# Shaping a minibinder for 4a-hydroxytetrahydrobiopterin dehydratase

The target, 4a-hydroxytetrahydrobiopterin dehydratase from Betaproteobacteria: MAEFSGEWSVQKRPPRLARRYEFASYGATRGFLDDLAALSEQLGCYPDLNFARTHVNVSLGMNGEEPGTMERDFAMAADAIATRHAS

The starting binder, 67 residues long: GIYIIRIVFKGNFLSIYLNDKKFVEIPKELFPELDSIFEASTKEDAISKLKEFLKENKGISLEDLEN

A model of the two together, with the target as the first chain:
Amino acid sequence: MAEFSGEWSVQKRPPRLARRYEFASYGATRGFLDDLAALSEQLGCYPDLNFARTHVNVSLGMNGEEPGTMERDFAMAADAIATRHAS
Amino acid sequence: GIYIIRIVFKGNFLSIYLNDKKFVEIPKELFPELDSIFEASTKEDAISKLKEFLKENKGISLEDLEN
């Protein structure tokens, strides 16, 4: 069962899983981005990223109209990373 | 006015946008050199740091800066 945040959006055409994260500082944003890059290498999953000084939009392609195991694992881990940088 | 610098990572490249206009595309590994741009307190400082960065990275055109 998916345990990633309800703030992730499931898009259907094209099929993508996406979320926006906001941070209090660039230091937090950069730390999130560094940890997200490490997660990508660990899982072999490379989202599209669109970010500025204090926010990051993360977008994953999906093979079907629902998130698969890889997309769920990435989204759950990304949420945990964001929590570590929230303060 | 207000300025917003955005970065888009896709594949091995990143694109830099200023107020939603695409400014330049560079190799992704150069991202750490852009940190000072996000630390700038004014638009003039951010643009000055970006110009310095482009000068130091000799393959990047300056002709599309702001126009």

The target site combines strand residues D48 to A52, the flanking loop residues P47 and R53, and helical residues including Y26 and R30. The binder's first strand pairs with the target's strand, while its first helix lies against the target's Y26, R30 and F51 to R53. All structures here, and all gains or losses in binding, come from computation and have not been checked by experiment.

Every replacement is made in the binder, and each mutant is compared with the baseline, the best design so far.

## 1. I5→T + I7→W

What follows from these replacements in the binder's first strand?

The mutant scores below the baseline. In the baseline, I5 only grazes target F51 and A52, while I7 rests against F51 and shares a backbone hydrogen bond with it. The mutant cannot be placed reliably on the target. Tryptophan may crowd the paired strands, though threonine could also contribute.

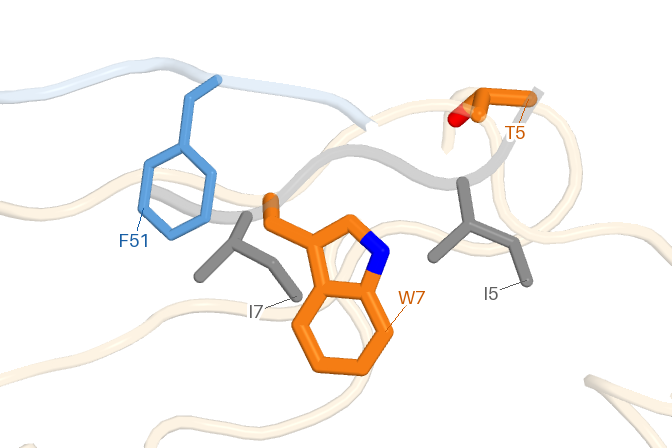
I7→W and I5→T near target F51, overlaid on the baseline pose, with old side chains gray, new ones orange and target residues blue. Only one of the repeated predictions is pictured each time, with dashes for its possible hydrogen bonds; the description keeps to bonds found in a majority of the models.

## 2. R6→K + F31→W

How does the binder fare with lysine in its strand and tryptophan in its first helix?

Predicted affinity decreases. R6 normally hydrogen-bonds to target N50, and F31 lies against target R30 and F51. The new pose is uncertain, but the larger ring may fit poorly, or lysine may fail to reproduce arginine's bond.

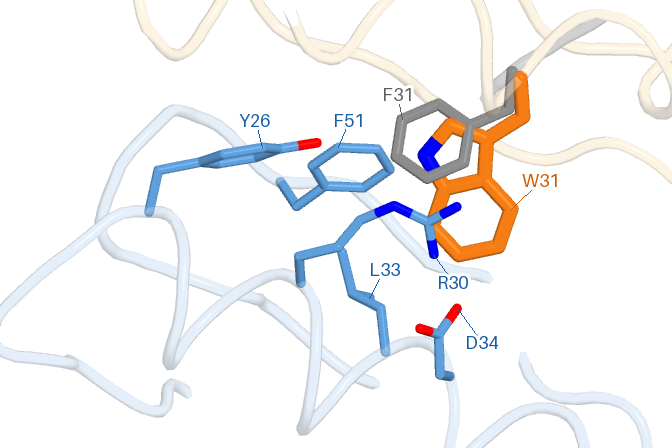
F31→W with target Y26, R30, L33, D34 and F51.

## 3. V8→L + F38→E

What happens with a longer side chain at 8 and an acid at 38?

Computed binding goes down sharply, and no dependable pose emerges. In the baseline, V8 touches target N50, while F38 nestles against target Y26, A52 and R53. Putting a charge in place of that ring probably sacrifices nonpolar contact, although leucine's share is unknown.

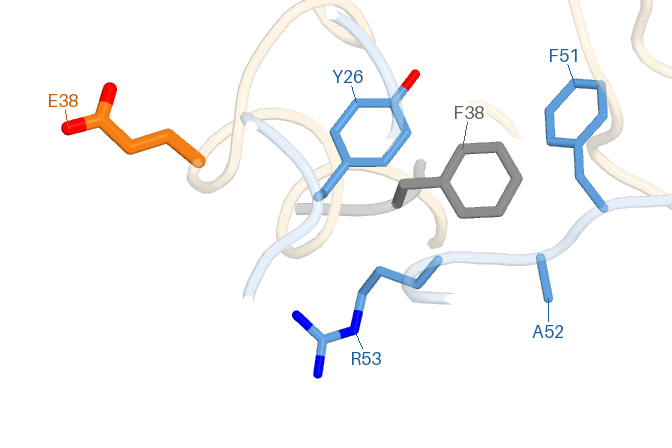
F38→E overlaid on the baseline pose, with target Y26, F51, A52 and R53.

## 4. P32→V + F38→Y

What is the effect of valine and tyrosine in the first helix?

The modelled interface deteriorates greatly, leaving the binder's placement in doubt. P32 only brushes target R30, but proline may help shape the helix. Tyrosine keeps the ring at 38 while adding a hydroxyl that may not fit among target Y26, A52 and R53. Either could be responsible.

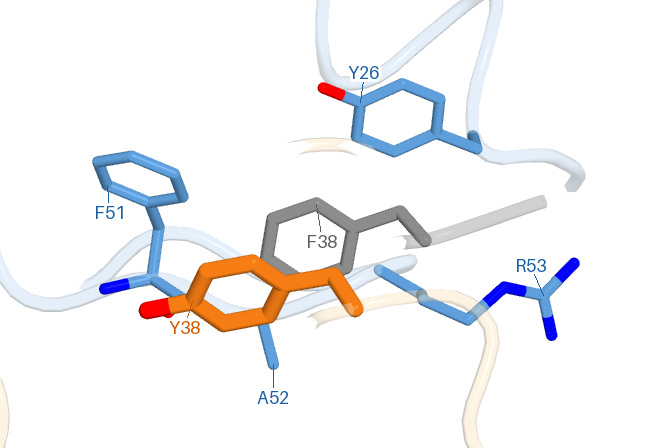
F38→Y with target Y26, F51, A52 and R53.

## 5. I7→A + F9→Y

How does the strand respond to a smaller residue at 7 and a hydroxyl at 9?

The mutant scores about level with the baseline, which stays in place. A7 keeps its backbone bond and contact with target F51. Y9 keeps both with target L49 but loses F9's contact with F51, which binder L14 now touches. Backbone pairing may matter more here than these particular side chains.

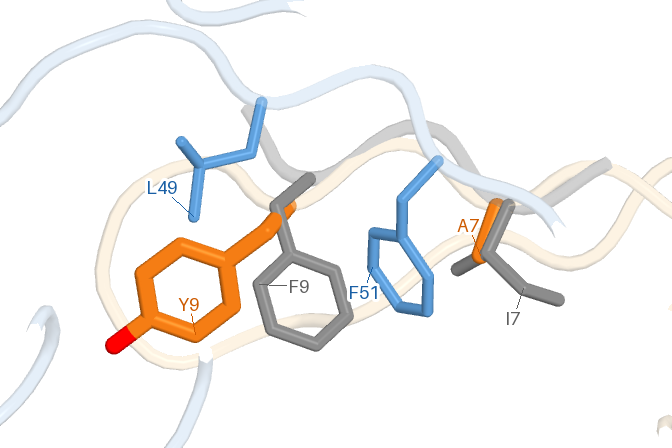
F9→Y and I7→A with target L49 and F51.

## 6. R6→L + I7→R

What if arginine leaves position 6 and appears at 7?

This pair is expected to hurt binding, and its pose is unreliable. Leucine cannot make R6's side-chain hydrogen bond to target N50, and arginine brings a long, charged group to where I7 meets target F51. Both are plausible costs.

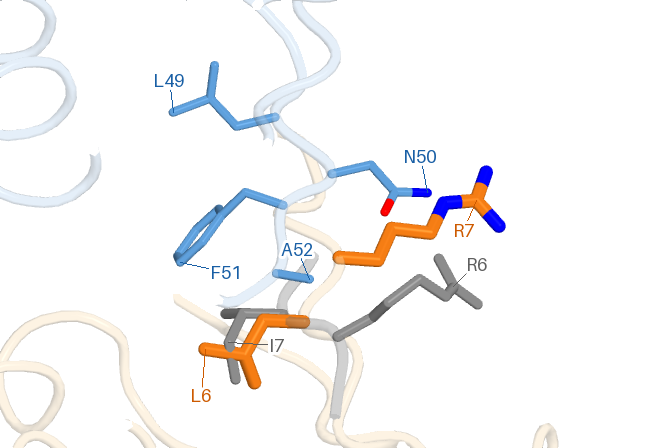
R6→L and I7→R overlaid on the baseline pose, with target L49, N50, F51 and A52.

## 7. V8→I + D35→S

Where do isoleucine in the strand and serine in the helix leave the design?

It scores below the baseline, without a trustworthy pose. D35 lies against target Y26, hydrogen-bonds to it and forms a salt bridge with target R30. Serine is shorter and uncharged, so it cannot supply that bridge. Extra bulk at 8, beside target N50, may also matter.

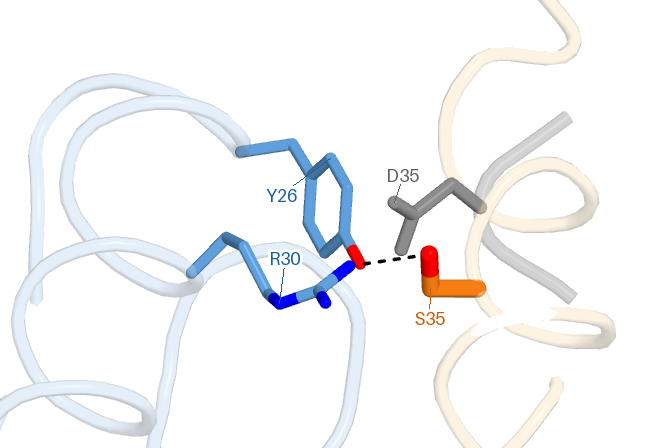
D35→S with target Y26 and R30.

## 8. D35→T + F38→Q

What comes of two neutral, polar residues in the first helix?

Predicted affinity decreases steeply, and the binder finds no clear position. Threonine lacks the charge that pairs with target R30, and glutamine lacks the ring that meets target Y26, A52 and R53. Both sets of contacts around Y26 probably suffer.

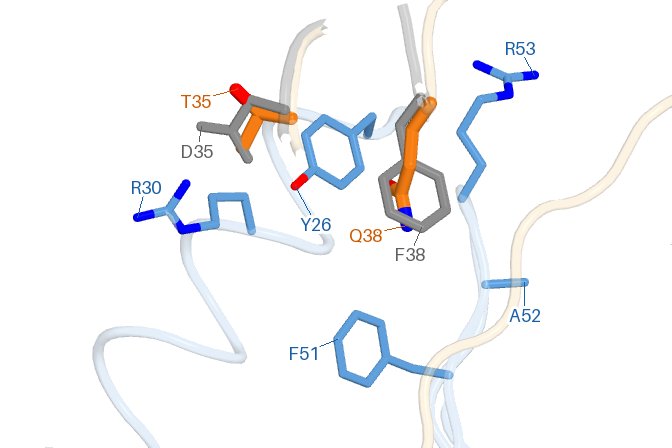
F38→Q and D35→T overlaid on the baseline pose, with target Y26, R30, F51, A52 and R53.

## 9. D35→F

What does an aromatic ring at 35 do on its own?

The mutant scores far below the baseline. Its pose is uncertain, but phenylalanine can provide neither the side-chain hydrogen bond to target Y26 nor the salt bridge to target R30. This time the loss belongs to position 35 alone, whether through missing polar bonds, added bulk or both.

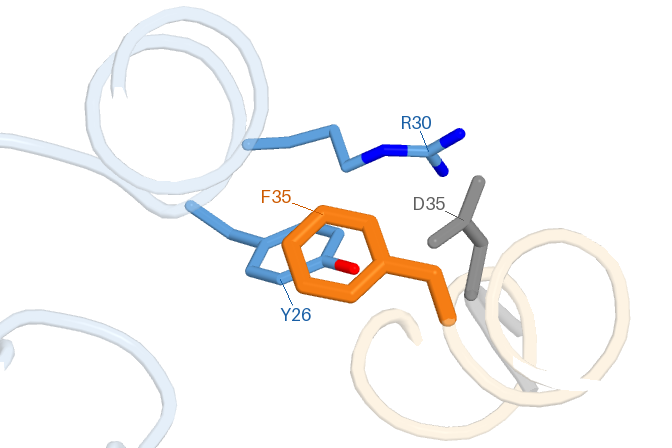
D35→F overlaid on the baseline pose, with target Y26 and R30.

## 10. D35→S + F38→L

How does serine at 35 fare alongside leucine at 38?

Computed binding goes down a long way, with no convincing pose. Serine again removes the charge facing target R30. The loss exceeds that of V8→I + D35→S, suggesting that leucine, though nonpolar, is a poor substitute for the ring beside target Y26. The differing partner replacements keep this tentative.

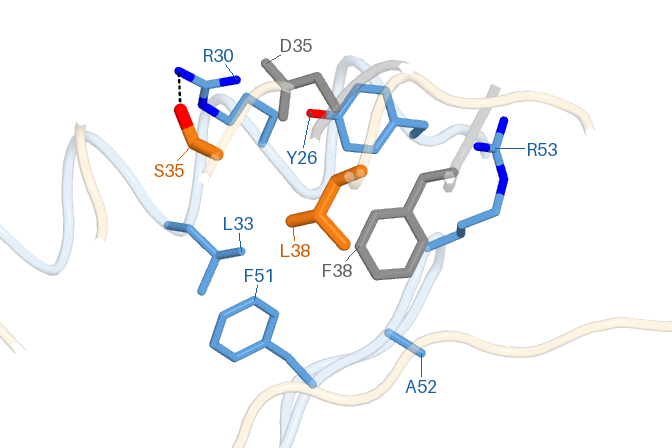
F38→L and D35→S with target Y26, R30, L33, F51, A52 and R53.

## 11. F9→Q

What happens when the strand trades a ring for an amide?

Predicted affinity increases, and this mutant becomes the baseline. Q9 keeps the backbone hydrogen bond and contact with target L49 while giving up F9's contact with target F51. The ring is apparently dispensable. A flexible, polar side chain may sit more comfortably here, but no new contact explains the gain.

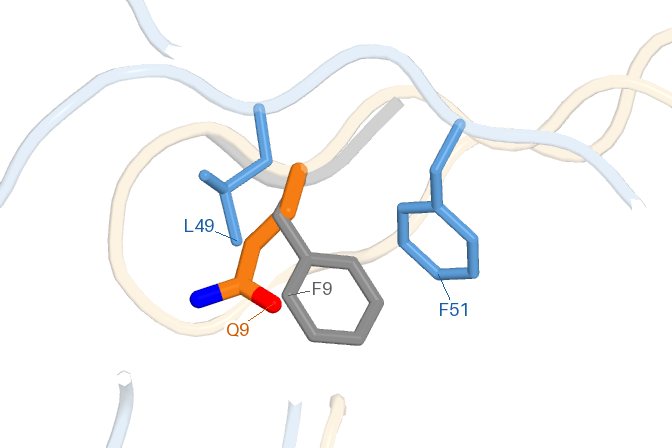
F9→Q with target L49 and F51.

## 12. F31→L + A46→M

What follows from leucine in the first helix and methionine in the second?

The modelled interface improves, and both replacements join Q9 in the baseline. L31 touches target R30 and F51 as F31 did, and binder E39 now meets target Y26. Position 46 has no lasting target contact before or after. Leucine may let the helix settle better, but methionine could be acting through the binder's fold.

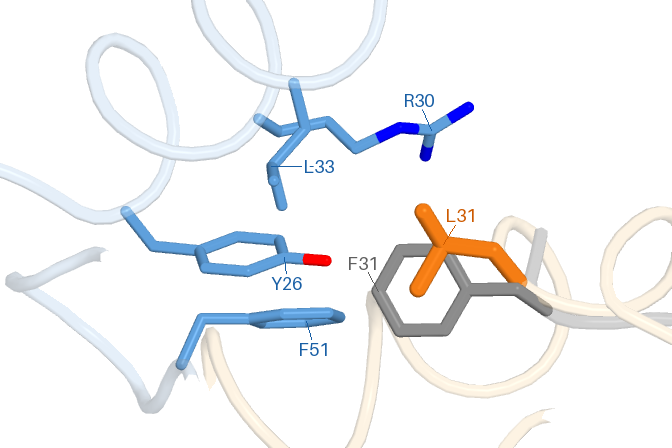
F31→L with target Y26, R30, L33 and F51.

## 13. Y3→A + S41→K

How do two replacements in the binder's loops affect the result?

They are expected to help binding, and both are carried forward. Neither position contacts the target consistently, with either the old or the new residue, so the contacts leave this gain unexplained.

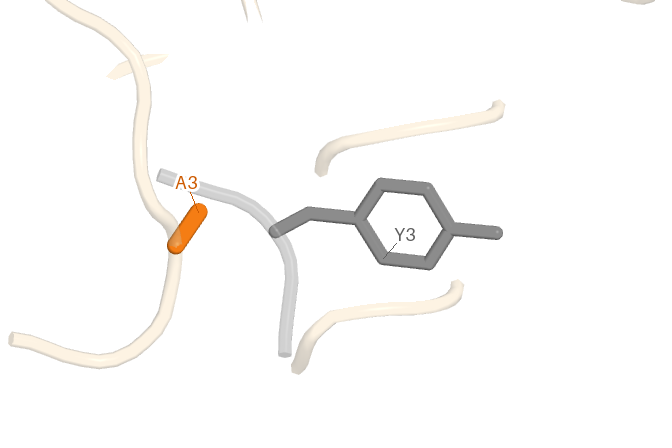
Y3→A, with no target residue near enough to be drawn.

## 14. D35→N

What if position 35 keeps its shape but loses its charge?

The mutant scores below the baseline. N35 still lies against target Y26 and hydrogen-bonds to it, but a neutral hydrogen bond replaces the salt bridge to target R30. Binder P32 also loses contact with R30, while V8 gains contact with target N50. The charge itself seems valuable.

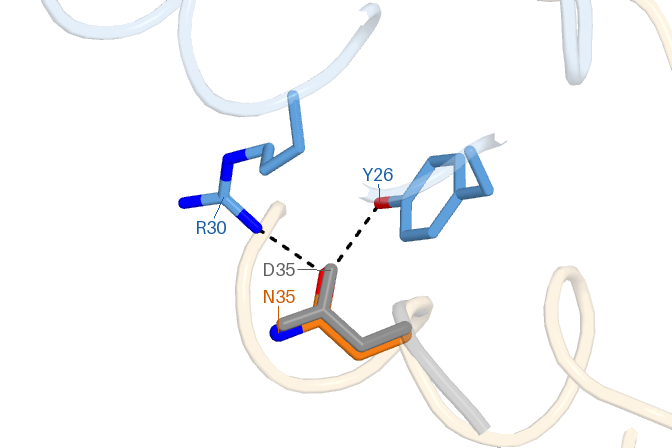
D35→N with target Y26 and R30.

## 15. I5→L + R6→E

How does the strand take leucine at 5 and a charge reversal at 6?

Computed binding is essentially unchanged, and neither replacement is kept. L5 grazes target F51 and A52 as I5 did, and also R53. In this baseline, R6 touches target N50 without its earlier hydrogen bond, while E6 only skims N50, F51, A52 and H55. A positive charge at 6 appears unnecessary.

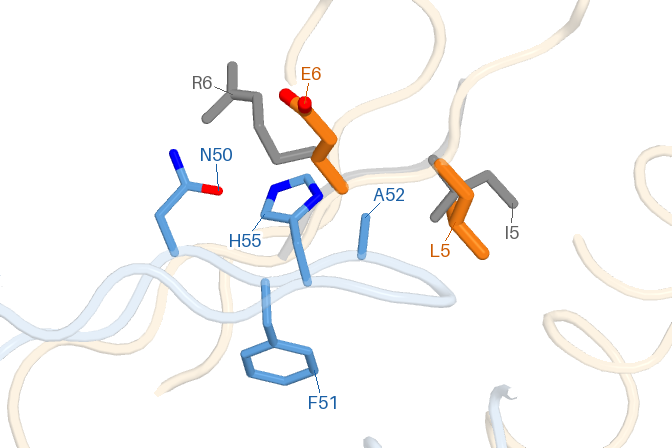
R6→E and I5→L with target N50, F51, A52 and H55.

## 16. I7→L + D35→E

What results from an isomer at 7 and a longer acid at 35?

The modelled interface deteriorates severely. L7 keeps its backbone bond and contact with target F51. E35 touches target Y26 and R30 and retains the salt bridge, but loses the hydrogen bond to Y26. Binder L31 parts from R30 and E39 from Y26, while V8 and L14 gain contacts with target N50 and F51 respectively. The longer acid may displace the helix, though a role for leucine cannot be excluded.

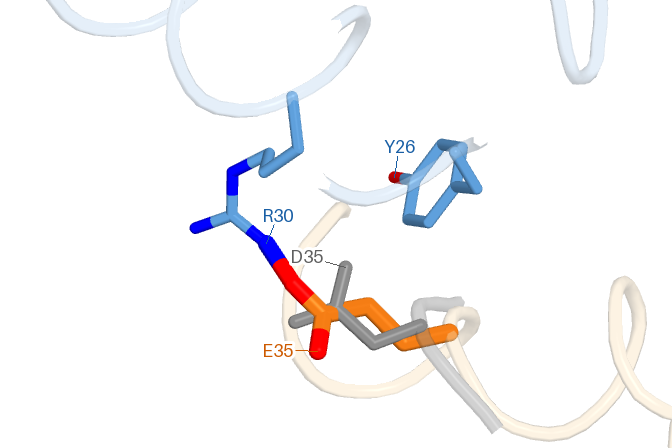
D35→E with target Y26 and R30.

## What this target wants from a binder

The best design is mutant 13, carrying Y3→A + F9→Q + F31→L + S41→K + A46→M. It scores far above the starting binder, and its interface is modelled with confidence.

Its sequence: GIAIIRIVQKGNFLSIYLNDKKFVEIPKELLPELDSIFEAKTKEDMISKLKEFLKENKGISLEDLEN

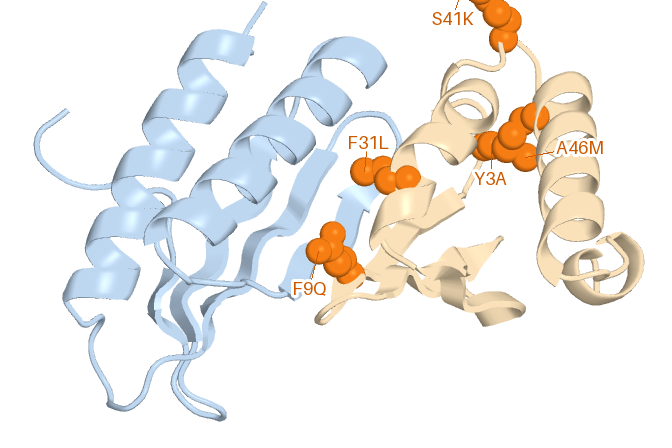
The final complex, with the target pale blue, the binder pale orange and side chains that differ from the start as orange spheres.

The predictions favor a binder strand whose positions 7 and 9 form backbone hydrogen bonds with target F51 and L49. Position 7 appears to suit a modest nonpolar side chain, and glutamine outperforms phenylalanine at 9. Binder R6 and K10 add contacts with target N50 and D48.

In the helix, the predictions favor aspartate at 35, which has both the length to hydrogen-bond with target Y26 and the charge to pair with target R30. They also favor phenylalanine at 38, lying against target Y26, A52 and R53, with a backbone hydrogen bond to R53 in the final design. Every mutant altering 38 scores far lower, though each carries a second replacement. Leucine at 31 suits the surface formed by target R30 and F51, with P32 and E39 adding contacts to R30 and Y26.

The clearest thing to avoid is neutralizing or enlarging D35. On evidence from paired replacements only, the predictions also discourage replacing F38, putting tryptophan or arginine at 7, and putting tryptophan at 31.